Changing a nanobody against dynein light chain

Our target is dynein light chain: MSDAKVESPAAANAPANGTKPVERKVVVKSVDMSDEMRTDAIKIITDAFDANTIEKDIAANIKRECDRKFGATWHVIVGRNFGSYVTHETKHFLFLYVDQTAVMIFKSG

Our starting nanobody, numbered sequentially along its chain, is: QVQLQESGGGTVQPGGSLKLSCSAAPESYAFLIGMGWFRQAPGQEREFVAGISLVSGSTYYADSVKGRFTISRDNAMNAVYLQMNSVKAEDTAVYYCAATHWVRITRRPEKYAYWGQGTQVTVSS

A model of the two together, with the target as the first chain:
């Protein structure tokens, strides 16, 4: 009498879709931007943090998406402790924190 | 420092409708990431009712109000609304508007940084 049987992984062990949503806190510090553009820019920024971990890659992602969506030329700084002094096109500036990381975006050129 | 102002509360018959409003000054509203409604009945803890992301427009509802209440926003008016339809006696409560910096709307009141003073909704025959 033999009853060896290999059981496939149960559905309860199916790959979770599996990534918990990352909780992110966004604190806007300074804005000179239309309401519609601000909404779109914050989405671009938060998506970039979801997709990247290195600050340089986050900044590059944001820059490319802003150029694509709003037209060239955007500049992006991502980091924790920096001073800044920039000139930007009117209505094309946003400075905010994602958690403890500062993000400054502006259009110039 | 953000001041939220609720309005629209009052008395409504069971099965009726009521619309609540919550507004903020334009400069405050521009900095908000999400808004929601909580309610507190006498002797009960404050409970989540509905929320909306001011970034994505995504809406969230407590199971007890799903299908009956609708949250919406009007950025031009710097306001969020709660349309309450098919109201029941158990909807009687003080309704609080609240605002959060967290991108993901949450049922947890401690994640909300700003609160209104509340508006009474009474469902009575």
């Amino acid at each position: 009498m033999s009853d060896a049987k290999v059981e496939s992984p149960a559905a309860a062990n199916a790959p979770a879709n599996g990534t918990k949503p990352v909780e992110r806190k966004v604190v806007v510090k300074s804005v000179d931007m239309s309401d519609e553009m601000r909404t779109d820019a914050i989405k671009i920024i938060t998506d970039a943090f979801d997709a990247n971990t290195i600050e340089k890659d986050i900044a590059a992602n944001i820059k490319r998406e802003c150029d694509r969506k709003f037209g060239a030329t955007w500049h992006v700084i991502v980091g924790r402790n920096f001073g800044s002094y920039v000139t930007h096109e009117t209505k094309h500036f946003l400075f905010l924190y994602v958690d403890q990381t500062a993000v400054m975006i502006f259009k110039s050129g | 420092q953000v001041q939220l102002q609720e309005s629209g509360g009052g008395t409504v018959q069971p099965g009726g409708s009521l619309k609540l409003s919550c507004s903020a000054a334009p400069e405050s509203y521009a900095f908000l990431i999400g808004m929601g409604w909580f309610r507190q009945a006498p002797g009960q803890e404050r409970e989540f009712v509905a929320g909306i992301s001011l970034v994505s427009g995504s809406t969230y509802y407590a199971d007890s109000v799903k299908g009956r209440f609708t949250i919406s926003r009007d950025n031009a008016m710097n306001a969020v609304y709660l349309q309450m339809n098919s109201v029941k006696a158990e909807d009687t409560a003080v309704y609080y508007c609240a605002a959060t910096h967290w991108v993901r709307i949450t049922r947890r009141p401690e994640k909300y940084a700003y609160w209104g003073q509340g508006t009474q909704v009474t469902v009575s025959s």

Every structure and binding effect here is computed rather than measured.

We begin in the binder's CDR3 loop, with Trp102 to Tyr and Arg107 to Val. In silico, the pair should raise affinity. Tryptophan lies against the target's Glu23, Arg24 and Lys25; the smaller tyrosine keeps Glu23 and Lys25 as the binder resettles. Position 107 has no stable partner before or after. We cannot credit either substitution alone, and both go into the reference, our best design so far.

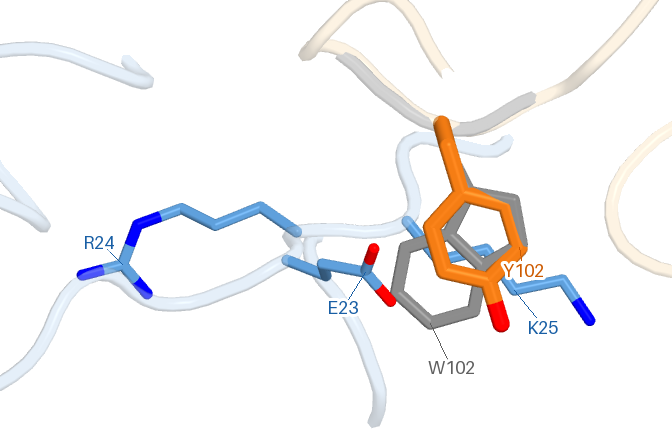
Trp102 to Tyr, with the old side chain in gray overlaid on the new pose, the new one in orange, and target Glu23, Arg24 and Lys25 in blue. Here and below, any dashes link polar atoms that lie close in one sampled model; the discussion ignores those that don't recur across predictions.

Round two moves next door. In the His101 to Leu variant, the predicted interaction is strengthened. Leucine keeps histidine's contact with target Lys25 and the backbone hydrogen bond to Val26, but leaves Val27, while binder Val103 loses touch with Val26. Leucine may suit the hydrocarbon stem of the lysine, though the contacts hardly explain a gain. This becomes the reference.

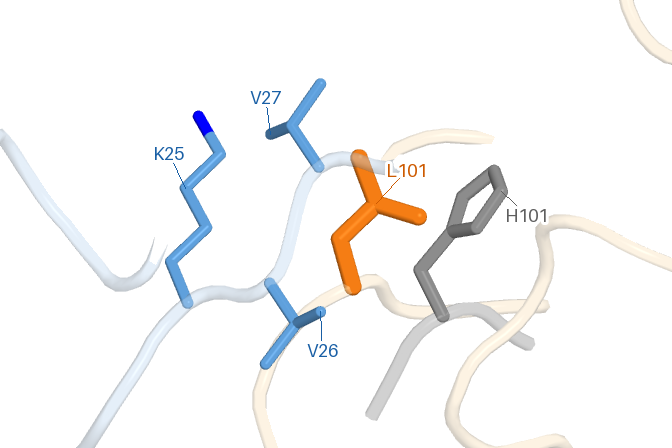
His101 to Leu, beside target Lys25, Val26 and Val27.

It is Tyr60 to Phe, in CDR2, with Tyr102 to Arg that we consider next: predicted binding worsens sharply. In the reference, Tyr60 rests on target Asn13, Ala14 and Pro15, and Tyr102 on Glu23 and Lys25. The variant cannot be placed reliably, so we can only suspect that arginine is unwelcome near the target's positive Arg24 and Lys25.

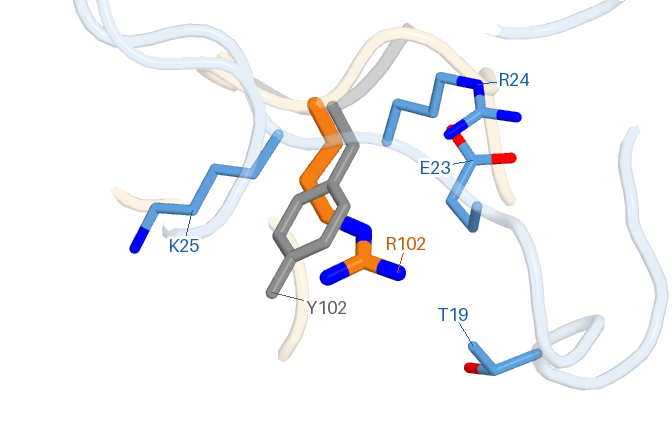
Tyr102 to Arg, overlaid on the earlier pose near target Glu23, Arg24 and Lys25.

Against the reference, the variant with Leu101 to Trp and Arg108 to His loses heavily on predicted affinity. Tryptophan keeps leucine's contacts and reaches target Val27, and binder Val103 regains Val26, while position 108 lets go of target Gly18. Notice that recovering the contacts lost in round two does not rescue this pair.

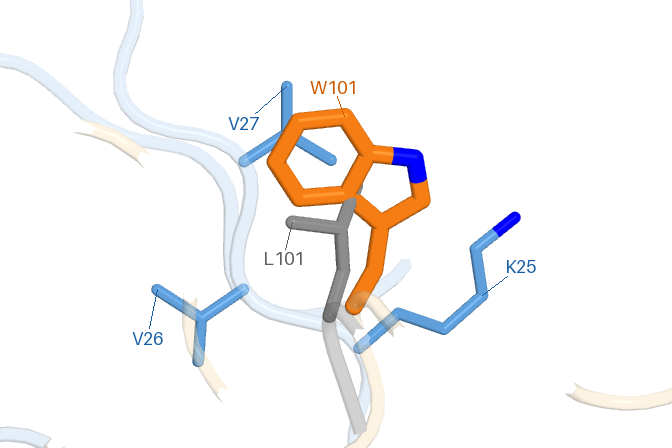
Leu101 to Trp, beside target Lys25, Val26 and Val27.

As for Leu101 to Ile with Tyr102 to Asn, this binder is expected to hold the target far more loosely. The original residues cover target Glu23, Lys25 and Val26; their replacements yield no trustworthy arrangement. Losing the aromatic ring could be responsible, as could branching next to a hydrogen-bonded backbone.

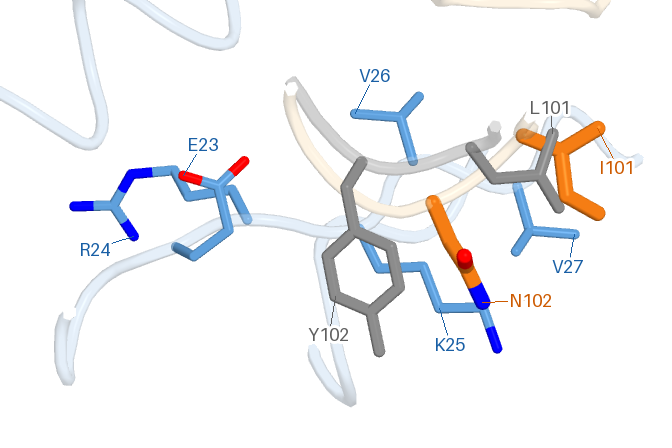
Leu101 to Ile and Tyr102 to Asn, overlaid on the earlier pose along target Glu23 through Val27.

Round six brings Val103 to Glu and Lys111 to Thr, both in CDR3, which in silico should lower affinity greatly. Val103 leans on target Arg24 and pairs with its backbone, while Lys111 only grazes Thr19. No dependable complex emerges for the variant. One plausible cost is placing a charge where a small hydrophobic group sits.

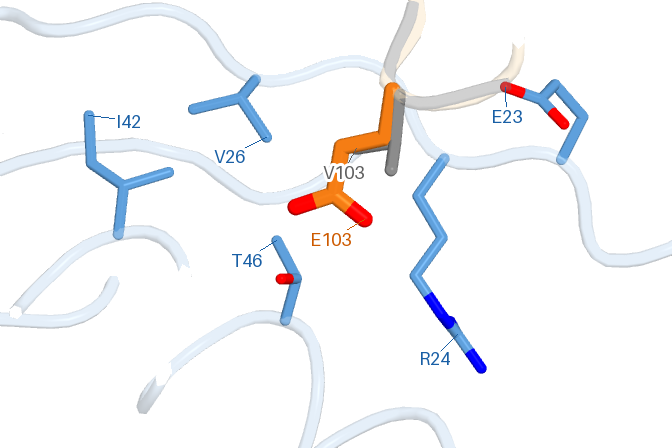
Val103 to Glu, overlaid on the earlier pose near target Arg24, Val26, Ile42 and Thr46.

Now to CDR2. In the variant with Val55 to Ile and Thr59 to Ile, the modelled interaction is strengthened. Ile55 meets the same target helix residues as valine, Ile42 and Lys43, perhaps filling the space better. Position 59 trades a faint touch on target Asn13 for one on Asp3. The binder also moves, and its Arg108 gains a salt bridge to target Glu23. Whichever change matters, both substitutions enter the reference.

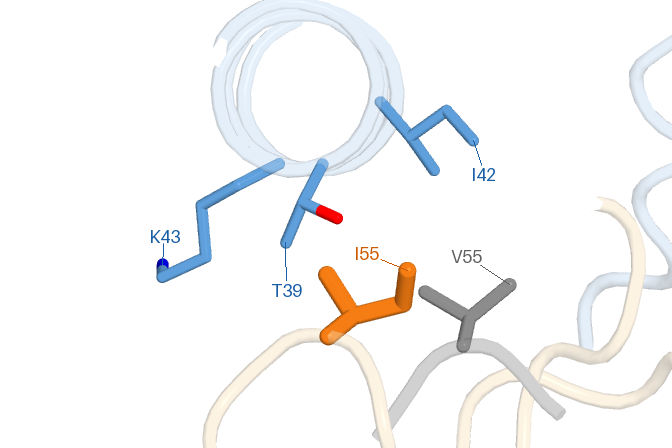
Val55 to Ile, beside target Thr39, Ile42 and Lys43.

It is Lys111 to Arg with Ala113 to Glu, in CDR3, that round eight examines: predicted binding holds about level. Arginine keeps the salt bridge that lysine now makes to target Glu23, and position 113, previously unengaged, bridges to Lys25. Elsewhere, binder Tyr60 gains target Pro9 and binder Arg104 loses Pro21. A salt bridge often just repays the cost of shedding water, which may apply here. The reference stays.

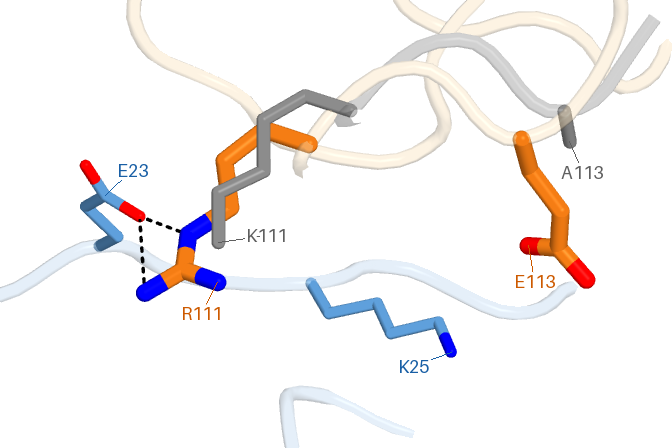
Lys111 to Arg and Ala113 to Glu, with target Glu23 and Lys25.

Against the reference, the variant with Ile105 to Thr and Thr106 to Ala loses on computed affinity. Neither CDR3 position holds the target consistently, before or after, and binder Phe31 even gains target Arg38. The contacts do not explain this loss; altered loop shape is one possibility.

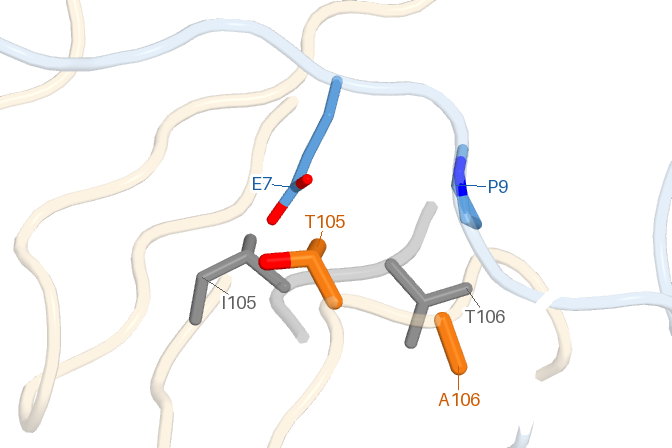
Ile105 to Thr and Thr106 to Ala, with target Glu7 and Pro9.

Turning to Ala30 to Ser, in CDR1, this design is predicted to bind much like the reference. Serine keeps the backbone hydrogen bond to target Arg38 and adds another through its hydroxyl. But the bridge from binder Arg108 to target Glu23 disappears, possibly cancelling the benefit. We keep alanine.

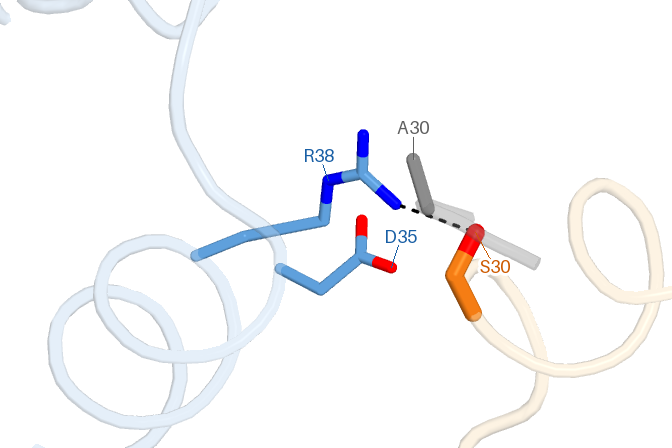
Ala30 to Ser, beside target Asp35 and Arg38.

Round eleven combines Ala30 to Ser with Lys111 to Arg, which in silico should leave affinity about the same. Serine again adds its bond to target Arg38, and position 111 still bridges to Glu23. Binder Arg108 loses its bridge, and Tyr102 loses a contact with target Arg24 that the current reference has. Neither substitution is kept.

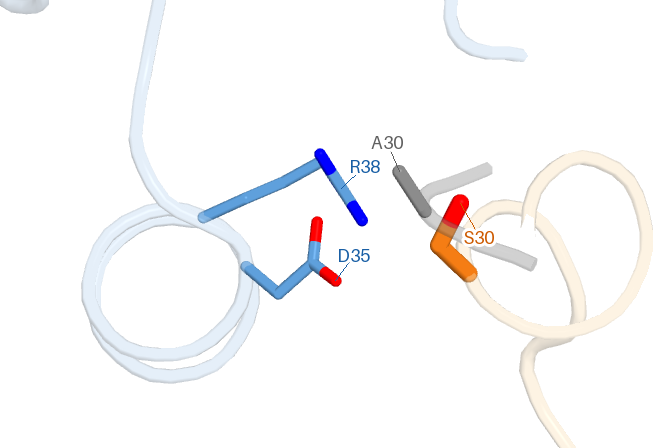
Ala30 to Ser in the paired variant, with target Asp35 and Arg38.

In the Tyr60 to Glu variant, the predicted interaction is preserved. By now tyrosine only brushes target Glu7, and glutamate finds no lasting partner. Binder Arg104 and Arg108 release target Pro21 and Glu23 at no evident cost. Position 60 appears tolerant in this background, and the reference stands.

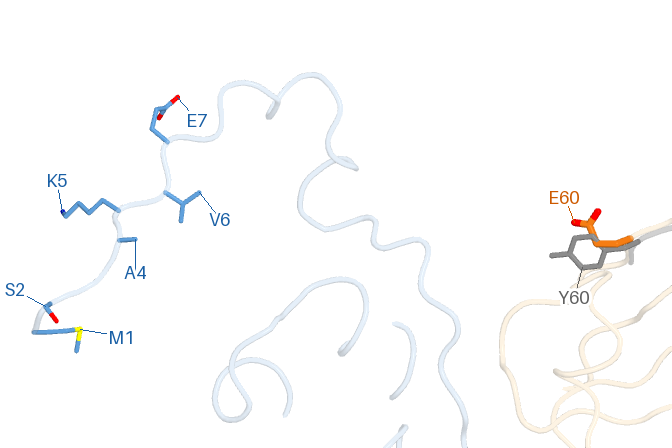
Tyr60 to Glu, near target Ala4, Lys5, Val6 and Glu7.

It is Phe31 to Tyr, in CDR1, with Tyr60 to Gln that comes next: computed binding holds. Either ring at 31 lies against the target's Val28 and Val31, so the added hydroxyl seems to matter little. Glutamine gives up the slight touch on target Glu7. We carry neither forward.

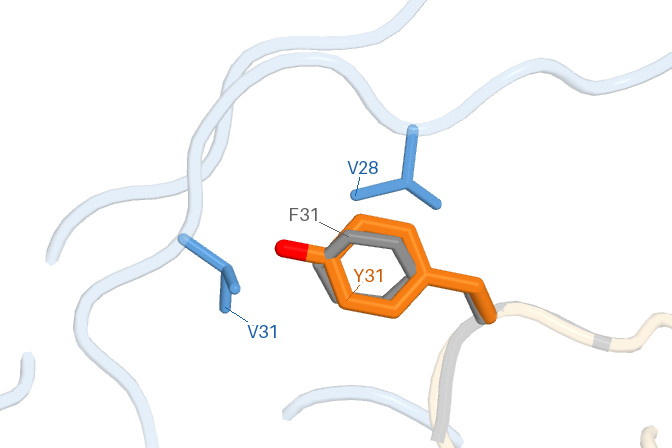
Phe31 to Tyr, beside target Val28 and Val31.

Against the reference, the Ile59 to Leu variant roughly ties on predicted affinity. Where isoleucine skims target Asp3, leucine meets Ala4 and Val6 and makes backbone hydrogen bonds with Lys5 and Glu7. Binder Phe31, Phe48 and Tyr60 gain contacts too. Why no benefit? The target's N-terminal tail may be flexible, and ordering it could cost what the contacts return. Isoleucine stays.

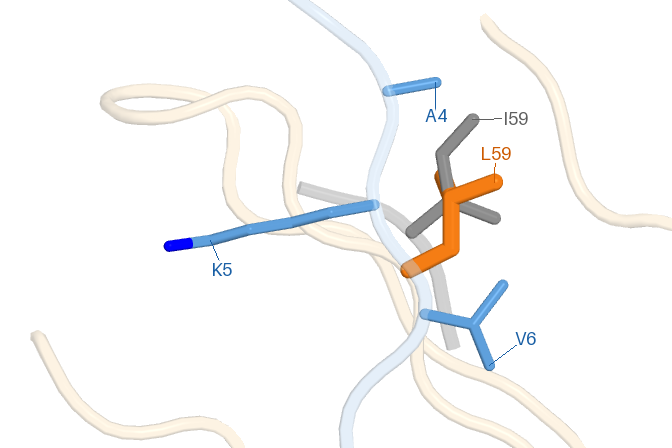
Ile59 to Leu, beside target Ala4, Lys5 and Val6.

As for Phe31 to Trp with Leu101 to Phe, this binder is expected to bind more loosely. Position 31 still covers target Val28 and Val31, and position 101 keeps Lys25 and the backbone bond to Val26. With the partners unchanged, we may infer that extra bulk fits less well at one site or both.

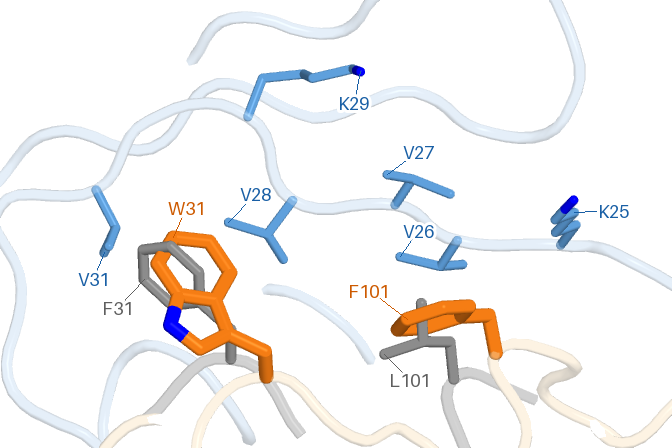
Phe31 to Trp and Leu101 to Phe, with target Lys25, Val26, Val28 and Val31.

Round sixteen pairs Ile33 to Thr, in CDR1, with Val107 to His, and in silico this should lower affinity steeply. Isoleucine sits against target Val26, which the smaller, polar threonine scarcely reaches. Histidine adds just a glancing contact with target Ala12, where valine has none. Lost hydrophobic packing is a likely cause, though it is not isolated.

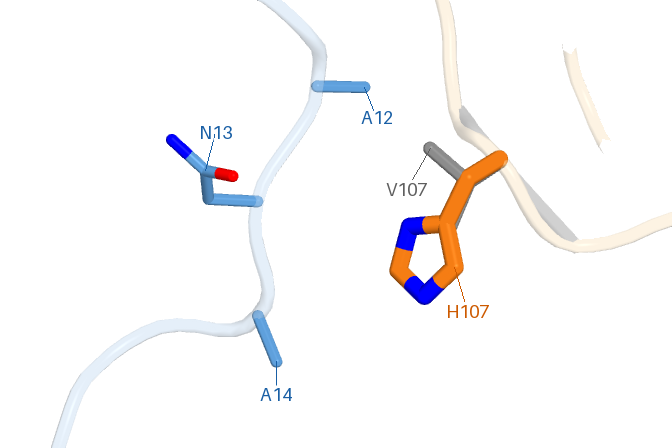
Val107 to His, with the old binder overlaid on the new pose near target Ala12, Asn13 and Ala14.

In the variant with Ile59 to Thr and Tyr102 to Ser, the predicted interaction is greatly weakened. Tyr102 spans target Glu23, Arg24 and Lys25, while Ile59 hardly reaches Asp3; the variant has no convincing placement. Since earlier references manage with threonine at 59, suspicion falls mainly on the missing ring.

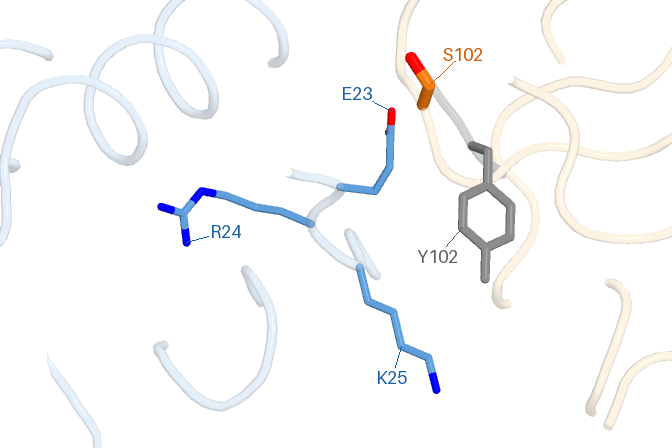
Tyr102 to Ser, with target Glu23, Arg24 and Lys25.

It is Ile59 to Arg with Val103 to Lys that round eighteen tests: predicted binding worsens greatly. Position 59 moves from grazing target Asp3 to resting on Val6. Valine at 103 lies against target Arg24 and Thr46. Lysine keeps the backbone bond to Arg24 but loses the packing there, while hydrogen bonding to Thr46 and bridging to Asp47 and Asp50. Binder Arg108 loses its own bridge. As with glutamate, a charge at 103 may cost more than it earns.

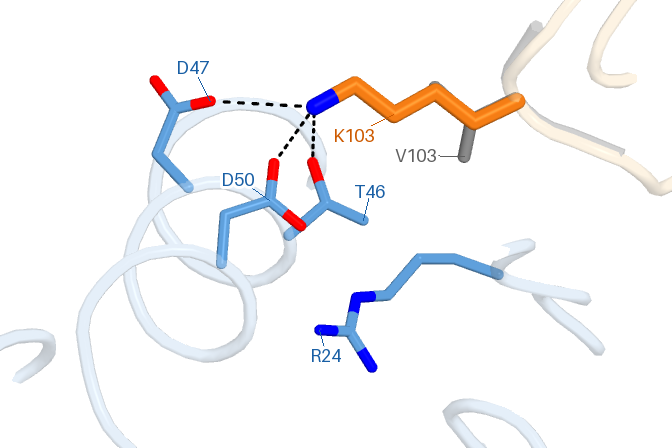
Val103 to Lys, with the old binder overlaid on the new pose near target Arg24, Thr46, Asp47 and Asp50.

The best design overall is therefore the reference from round seven: QVQLQESGGGTVQPGGSLKLSCSAAPESYAFLIGMGWFRQAPGQEREFVAGISLISGSIYYADSVKGRFTISRDNAMNAVYLQMNSVKAEDTAVYYCAATLYVRITVRPEKYAYWGQGTQVTVSS

It carries Val55 to Ile, Thr59 to Ile, His101 to Leu, Trp102 to Tyr and Arg107 to Val. It is predicted to bind far better than the start, with moderate confidence in the modelled interface.

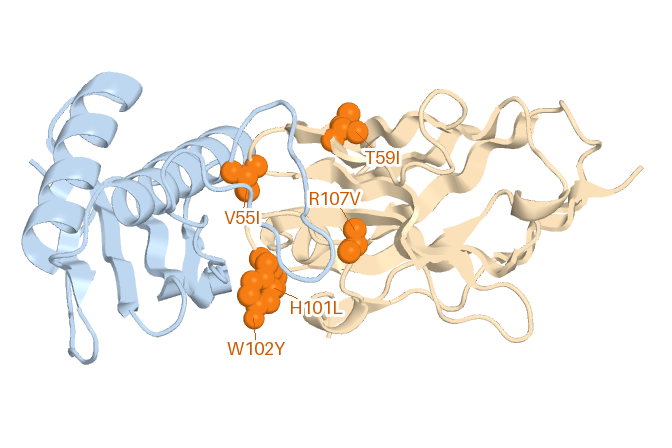
The final complex, with the target pale blue, the binder pale orange and the substituted side chains as orange spheres.

So what does this target want? The predictions favor a CDR3 that pairs its backbone with target Arg24 and Val26, presenting leucine at 101, tyrosine at 102 and a small hydrophobic valine at 103, with Arg108 and Lys111 bridging to target Glu23. Around that core they favor nonpolar packing: phenylalanine or tyrosine at 31 on target Val28 and Val31, isoleucine at 33 on Val26, and isoleucine at 55 on Ile42 and Lys43. Alanine or serine serves at 30, whose backbone holds target Arg38.

They disfavor variants with a charge at 103, no ring at 102, bulky aromatics at 101 or threonine at 33, though each warning comes from paired substitutions. And added polar bonds at the edges, or a longer grip on the target's tail, bring no predicted gain.